# Design review: a minibinder for a Pristionchus lipocalin-family protein

The starting design was a 65-residue, two-helix minibinder against a Pristionchus protein containing a lipocalin/cytosolic fatty-acid-binding domain.

Target sequence: MNKKMSRTNSIETELLGEWNLLSSENFDKFLEKLGVETVHRQISILQSTTLTIALENKVWTIFTEGAFAIHKTIFEIGKEVEERTSDGRLVTSRWTIEKDRKLRWHEKNQTTGVEMYCELYVKNDQLIHKMKCSGVKAKRIYAKSRICALRRLSSVF

Starting binder: NNEEDEYEKQQITAKYDQAYKFLQKFQKEYEESKGDEKRRKELEILIKYAKRKLKYLEERYAELN

In silico complex, binder last:
């Protein structure tokens, strides 16, 4: 039954699909503030990035694909999870939806206590990813993929 | 549908070629960095990521055949 997915401007309708990176601002400084080591920052900065966002039975998946690296994050809204990031940090994360418009998450490093906050939302057909850690702000913007979206969504679901 | 599958195969092939070029670059740098232990350890990480993506793409391609 797919009636629940027919709401106009629901976050689930707007976020799902494949997104290609258009621009990145201050991302290296943000990762440095998080304590991400040099080689892993290079992996993140030197690549064009595709995000595939999927939702099935309340389980969200964000698949990140770069030129030579991949990563998958799996979560449910409102549930705290422990995960190891692609660069090896052990974190506790919690994901929420703000006023049915933004997907937000908070992440805390279990070793250092460093915290960061992120949000994802769609504006003017672009996916906006805003990031903040200890006063350092970063932003990435993505465009919707029109050619691969149906196939990637099918394979994720 | 065969058109969507064929398009996806072309995309996977292009991504594979790109990741393979990165792998070759990292492997060459690894051989050329004898005596730089810090850089060799970084390259081992880069090589591991590239190999993981190549394996992922091979599996996706096989699913379409």
């Amino acid at each position: 039954m797919n009636k629940k997915m027919s709401r106009t401007n629901s976050i689930e309708t707007e976020l799902l699909g494949e997104w290609n990176l258009l621009s990145s601002e201050n991302f290296d400084k943000f990762l440095e503030k998080l304590g991400v080591e040099t080689v892993h920052r290079q992996i993140s900065i030197l690549q064009s990035t595709t995000l595939t966002i999927a939702l099935e039975n309340k389980v969200w998946t964000i698949f990140t694909e770069g030129a030579f690296a991949i990563h998958k994050t799996i979560f449910e809204i409102g549930k705290e999870v422990e995960e190891r990031t692609s660069d090896g940090r052990l974190v506790t994360s919690r994901w929420t939806i703000e006023k049915d418009r933004k997907l937000r998450w908070h992440e805390k490093n279990q070793t250092t206590g460093v915290e960061m906050y992120c949000e994802l939302y769609v504006k003017n057909d672009q996916l906006i990813h805003k990031m903040k850690c200890s006063g350092v702000k970063a932003k990435r913007i993505y465009a919707k993929s029109r050619i691969c979206a149906l196939r990637r969504l099918s394979s994720v679901f | 549908n065969n058109e969507e599958d064929e398009y996806e195969k072309q995309q996977i092939t292009a991504k594979y070629d790109q990741a393979y070029k990165f792998l070759q670059k990292f492997q060459k740098e690894y051989e050329e960095s004898k005596g730089d232990e810090k850089r060799r350890k970084e390259l081992e990480i880069l090589i591991k990521y590239a190999k993981r993506k190549l394996k992922y793409l091979e599996e996706r391609y096989a699913e379409l055949n």

On binder helix 1, Tyr7 lay against target Ile147, Lys15 formed a salt bridge with target Glu65, and Gln18, Phe22 and Phe26 covered the target's Ala67–Phe68 loop. Helix 2 ran from target Val39 and Ile43 across that loop to target Phe63 and Ile70. All structures and binding outcomes here were computed, not measured.

## 1. K15A + L46D

Binder Lys15 paired with target Glu65, and Leu46 nestled against target Val39, Ile43 and Phe68. The binder bearing both substitutions was predicted to underperform the starting design. It had no reliable pose. Losing a salt bridge and pushing a charge into a hydrophobic patch could each have been responsible.

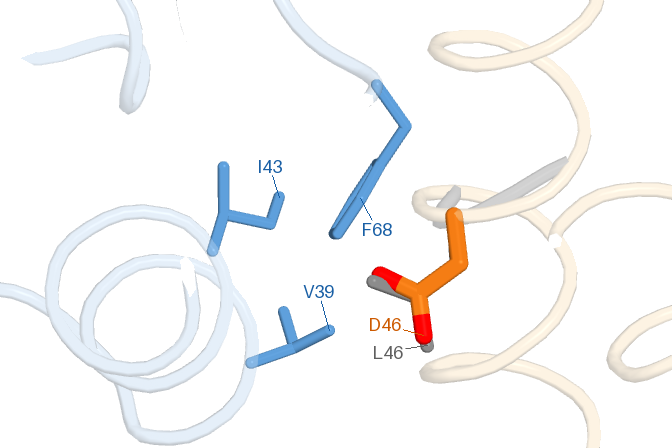
L46D overlaid on the earlier pose near target Val39, Ile43 and Phe68, with the old side chain gray, the new one orange and target residues blue. Only one of the repeated predictions is pictured each time, with dashes for its possible hydrogen bonds; the description keeps to bonds found in a majority of the models.

## 2. Q11H

Binder Gln11, on helix 1, had no stable contact with the target. Mutant Q11H behaved as a compromised binder in the predictions. It could not be placed confidently, and the contacts offered no explanation.

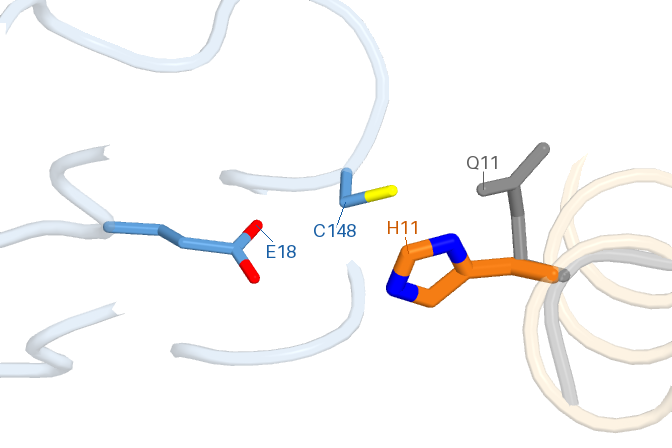
Q11H overlaid on the earlier pose near target Glu18 and Cys148.

## 3. D5L + F22Y

Binder Asp5 made no lasting target contact, while Phe22 rested on target Ala67 and Phe68. The prediction flagged a possible affinity gain, and the pair was carried forward. Leu5 stayed off the interface, and Tyr22 kept the same aromatic packing. The contacts did not reveal which substitution helped, or why.

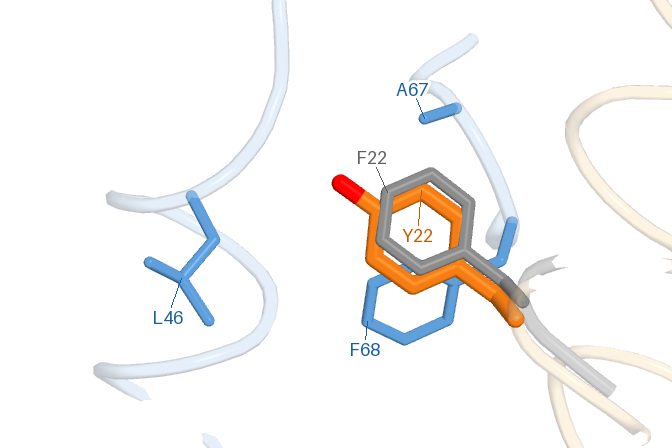
F22Y with target Leu46, Ala67 and Phe68.

## 4. A19T + R39S

Binder Ala19 grazed target Ala67 and Phe68, and Arg39 brushed target Gln42. The binder bearing this pair was predicted to underperform the best design so far. Thr19 hydrogen-bonded to the target's Ala67 backbone and leaned on its Phe68, while Ser39 made no stable contact. However, binder Gln18 left target Ala67, and binder Arg52 lost a hydrogen bond to the target's Ile70 backbone. Branched threonine may have crowded the loop, though neither substitution was tested alone.

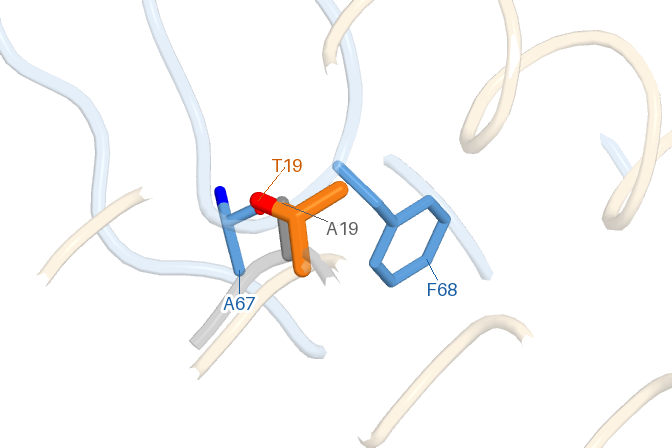
A19T with target Ala67 and Phe68.

## 5. Y49H

Binder Tyr49 lay against target His40, Ile43 and Ala69 and hydrogen-bonded to the target's Ser86 backbone. Mutant Y49H behaved as an improved binder in the model and was retained. His49 kept that hydrogen bond and now packed against target Phe68, Ala69 and Ser86. The smaller ring probably fitted more comfortably beside the loop while still offering a polar group.

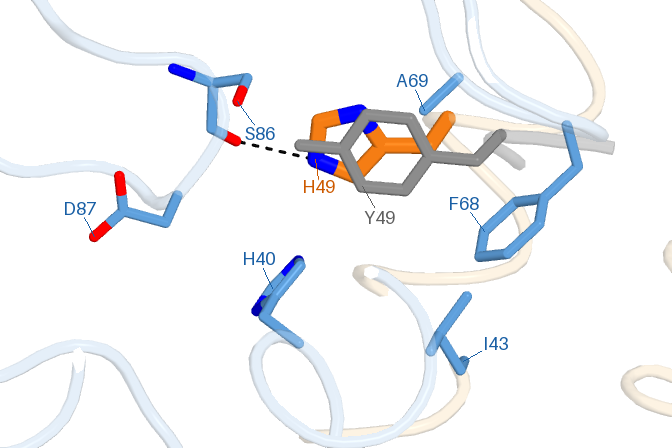
Y49H with target His40, Ile43, Phe68, Ala69 and Ser86.

## 6. K15N

Binder Lys15 still held its salt bridge to target Glu65. The prediction flagged a possible affinity loss for K15N. Short, neutral Asn15 hardly reached that glutamate, and new packing between binder Ile45 and target Val39 evidently did not compensate. The position seemed to need lysine's length, charge or both.

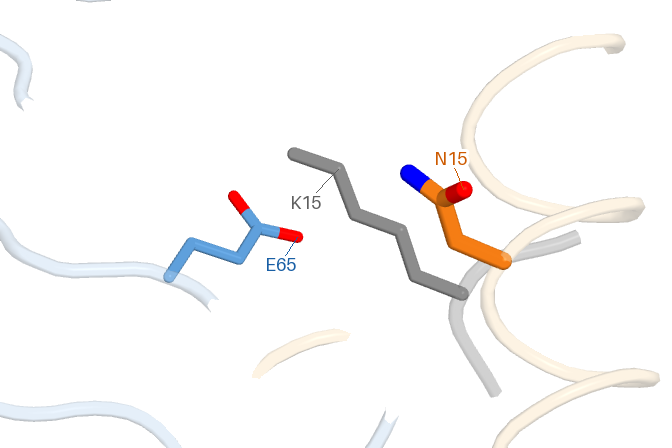
K15N with target Glu65.

## 7. E4Q + K53T

Binder Glu4 had no persistent target contact. Lys53 stretched along the target from Glu65 to Ile70, forming a salt bridge with Glu65 and hydrogen bonds to the Gly66 and Ala67 backbone. The binder bearing both substitutions was predicted to fall far below the best design so far. No dependable pose emerged. The likelier cause was losing the lysine's network with nothing to replace it, although E4Q could not be excluded.

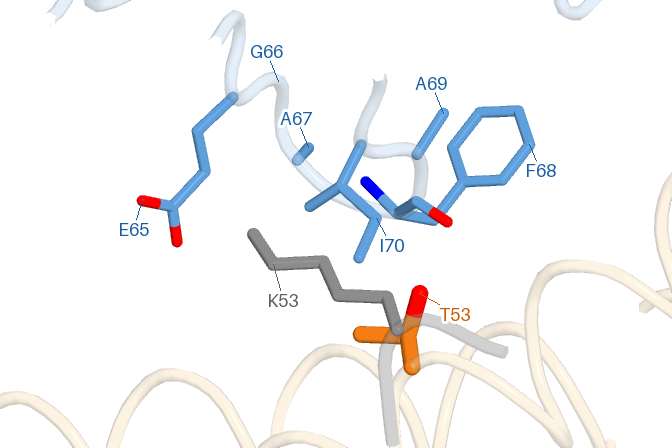
K53T overlaid on the earlier pose along target Glu65 through Ile70.

## 8. L57Y + R60K

Binder Leu57 and Arg60, late in helix 2, each only skimmed target Glu65. This mutant behaved as a severely compromised binder in the predictions. Its placement was uncertain, and such faint original contacts did not account for so large a drop.

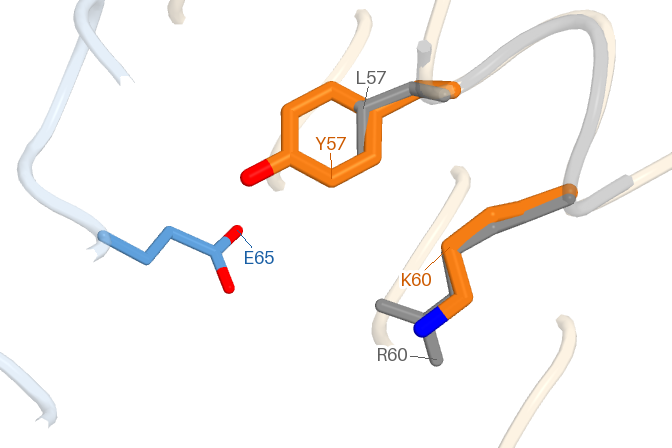
L57Y + R60K overlaid on the earlier pose near target Glu65.

## 9. Q18E

Binder Gln18 rested against target Ala67. The prediction flagged Q18E as possibly neutral for affinity, and it was not kept. The similarly shaped glutamate preserved that packing. Elsewhere, binder Tyr7 met target Ile147 and binder Glu8 paired with target Arg151, without an evident benefit.

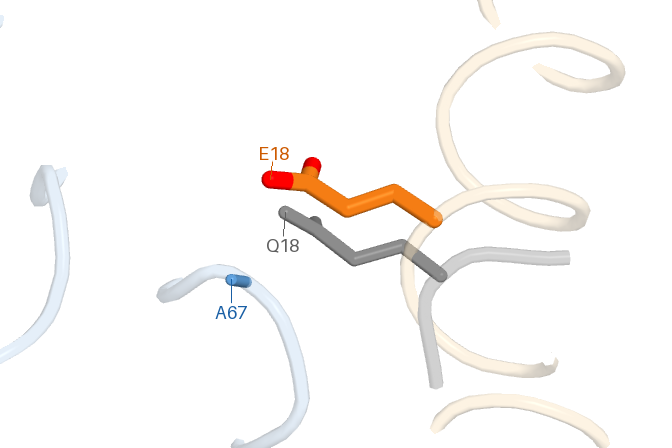
Q18E with target Ala67.

## 10. Q11H + L57Y

Binder Gln11 lacked a stable partner, and Leu57 just reached target Glu65. The binder bearing the pair was predicted to perform like the best design so far, which stayed unchanged. His11 packed against and hydrogen-bonded to target Arg151, and Tyr57 did likewise with target Glu65. Binder Ile45 and His49 also picked up target Val39 and His40, respectively. The added hydrogen bonds may merely have replaced bonds to water.

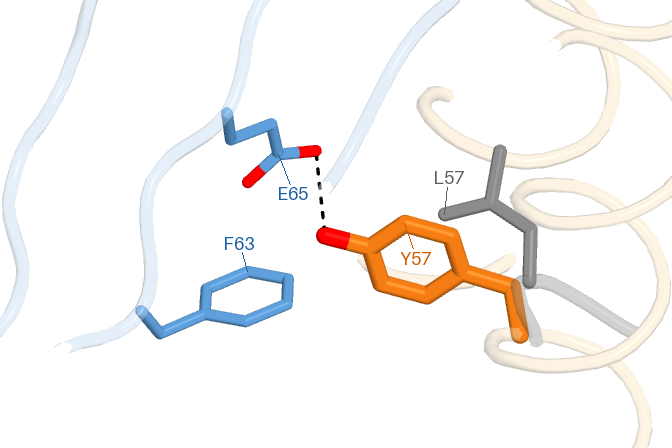
L57Y with target Phe63 and Glu65.

## 11. Q11H + Q18E + K53G

Binder Gln11 had no regular contact, Gln18 touched target Ala67, and Lys53 gripped target Glu65 and the adjoining loop. This mutant behaved as an improved binder in the model, and all three substitutions were carried forward.

The pose shifted. Gly53 only brushed target Ala67 and Phe68, while His11 hydrogen-bonded to target Glu65 and lay against target Thr50 and Arg152. Binder Glu18 hydrogen-bonded to both the side chain and backbone of target Ser48, and binder Tyr7 to target Glu18 and Ser145. Binder Lys15 gave up its salt bridge, Tyr22 left target Ala67, and binder Leu46 left target Phe68.

Neither Q11H nor Q18E had helped alone. Removing the long lysine may have let the binder settle where both found partners, but glycine's own contribution was never isolated.

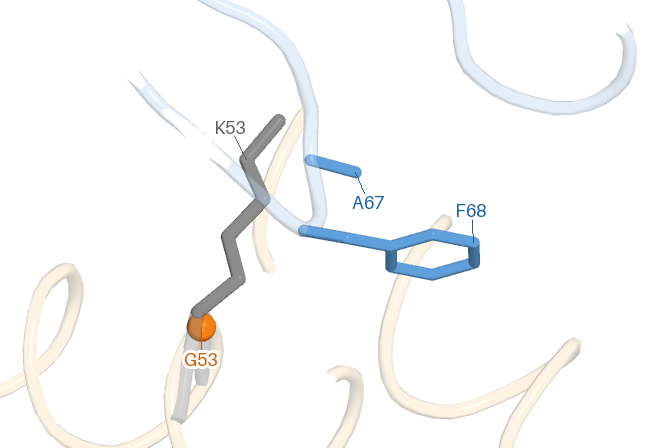
K53G with target Ala67 and Phe68, the old binder overlaid on the new pose.

## 12. Q27K + L57Y

Binder Gln27 was not in stable contact with the target, and Leu57 grazed target Glu65 and Ala67. The prediction flagged a possible affinity gain, and both substitutions were retained. Lys27 found no partner, but Tyr57 hydrogen-bonded to the target's Gly66 backbone and covered its Ala67 and Ile70. Binder His11 added a hydrogen bond to target Arg152. Tyrosine had accompanied no gain in the old pose, so it may have needed the shift or the room Lys53 vacated. Lys27 could also have contributed.

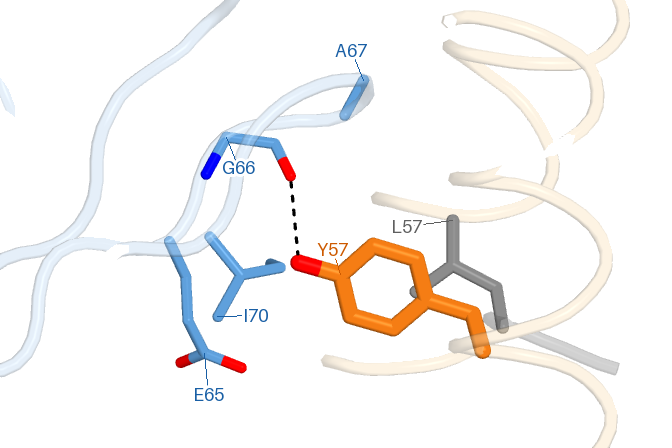
L57Y with target Glu65, Gly66, Ala67 and Ile70.

## 13. E18K + Y57L

Binder Glu18 hydrogen-bonded to target Ser48, and Tyr57 to the target's Gly66 backbone. The binder bearing these substitutions was predicted to underperform the best design so far by a wide margin. No trustworthy pose was found. Because mutant 11 had tolerated Leu57, the charge reversal was the stronger suspect: lysine cannot accept hydrogen bonds as a carboxylate does.

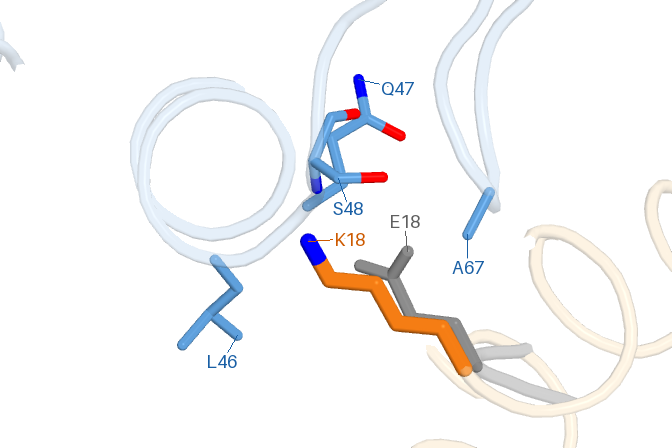
E18K overlaid on the earlier pose near target Leu46, Gln47, Ser48 and Ala67.

## 14. Q10K + R60K

Binder Gln10 had no lasting target contact, and Arg60 skimmed target Arg152 and Ser155. In the predictions this mutant behaved as a binder equivalent to the best design so far, and it was set aside. Lys10 remained unengaged, Lys60 grazed target Ser155, and binder His11 lost its hydrogen bond to target Arg152. Both substituted positions appeared peripheral in this pose.

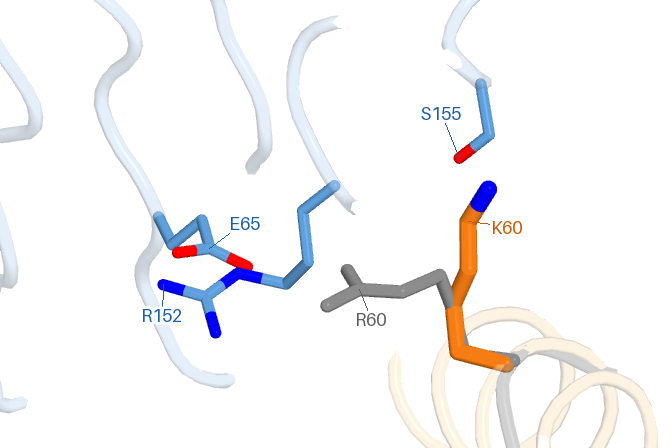
R60K with target Glu65, Arg152 and Ser155.

## 15. E3L + E18I

Binder Glu3 lay against target Ile147, while binder Glu18 touched target Ala67 and hydrogen-bonded to target Ser48. The prediction flagged a possible affinity loss. Leu3 disengaged, and Ile18 kept only the packing. Binder Lys15 gained a hydrogen bond to the target's Ser48 backbone, but binder Glu8 and His11 both lost target Arg152. A nonpolar residue at position 18 probably suited the serine poorly, though E3L may have shared the blame.

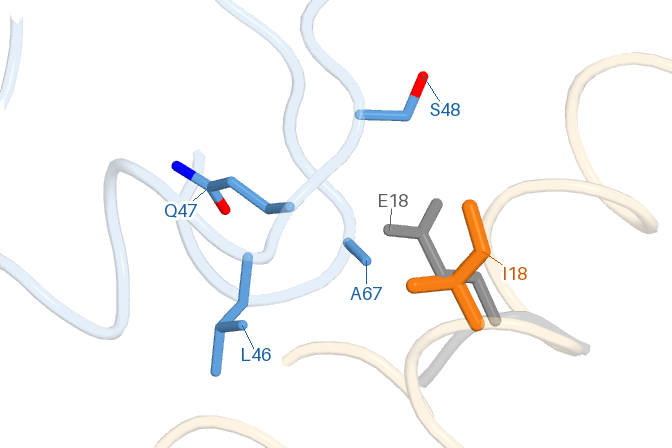
E18I with target Leu46, Gln47, Ser48 and Ala67.

## 16. Y7S + K15M

Binder Tyr7 hydrogen-bonded to target Glu18 and Ser145 and touched target Ile147. Lys15 hydrogen-bonded to target Ser48 and Thr50. The binder bearing both substitutions was predicted to underperform the best design so far. Ser7 kept only target Ile147, Met15 lay against target Ser48, Gly66 and Ala67, and binder Tyr57 added packing with target Gly66. These contacts apparently could not replace the hydrogen bonds lost at both positions.

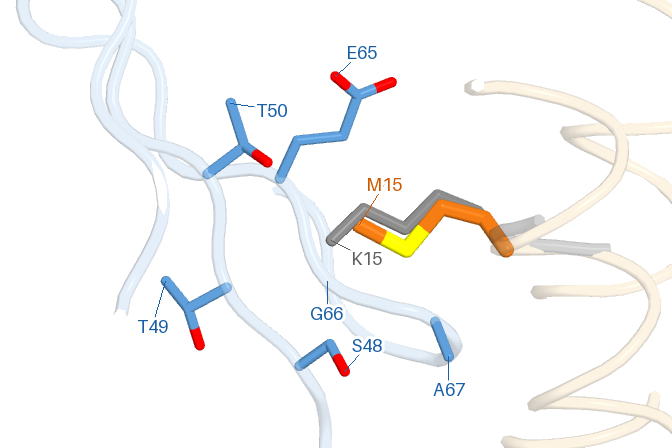
K15M with target Ser48, Thr50, Glu65, Gly66 and Ala67.

## The final design

Mutant 12 was the best overall, carrying D5L + Q11H + Q18E + F22Y + Q27K + Y49H + K53G + L57Y. It was predicted to bind far better than the starting design, with a confidently modelled interface.

Final binder: NNEELEYEKQHITAKYDEAYKYLQKFKKEYEESKGDEKRRKELEILIKHAKRGLKYYEERYAELN

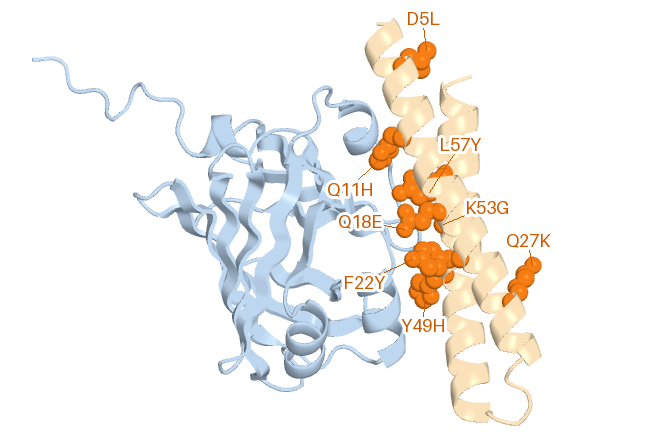
The final complex, with the target pale blue, the binder pale orange and side chains that differ from the start as orange spheres.

## What this target wants from a binder

The predictions favored hydrophobic cover for target Val39, Ile43, Leu46 and Phe68, supplied by aromatic residues at binder positions 22 and 26 and aliphatic ones at 45 and 46. Close to the loop, they favored compact residues: Ala19, His49 and, together with His11 and Glu18, Gly53. In that shifted pose, binder Tyr57 joined Tyr56 on target Ile70 and reached the target's Gly66 backbone.

Along helix 1, they favored polar side chains with specific partners: Tyr7 for target Glu18 and Ser145, Glu8 for target Arg152, His11 for target Glu65 and Arg152, Lys15 for target Ser48 and Thr50, and binder Glu18 for target Ser48.

Although most evidence came from paired substitutions, the predictions argued against aspartate at binder position 46, threonine at 19 or 53, lysine or isoleucine at 18, shortening Tyr7, and removing the charge of Lys15.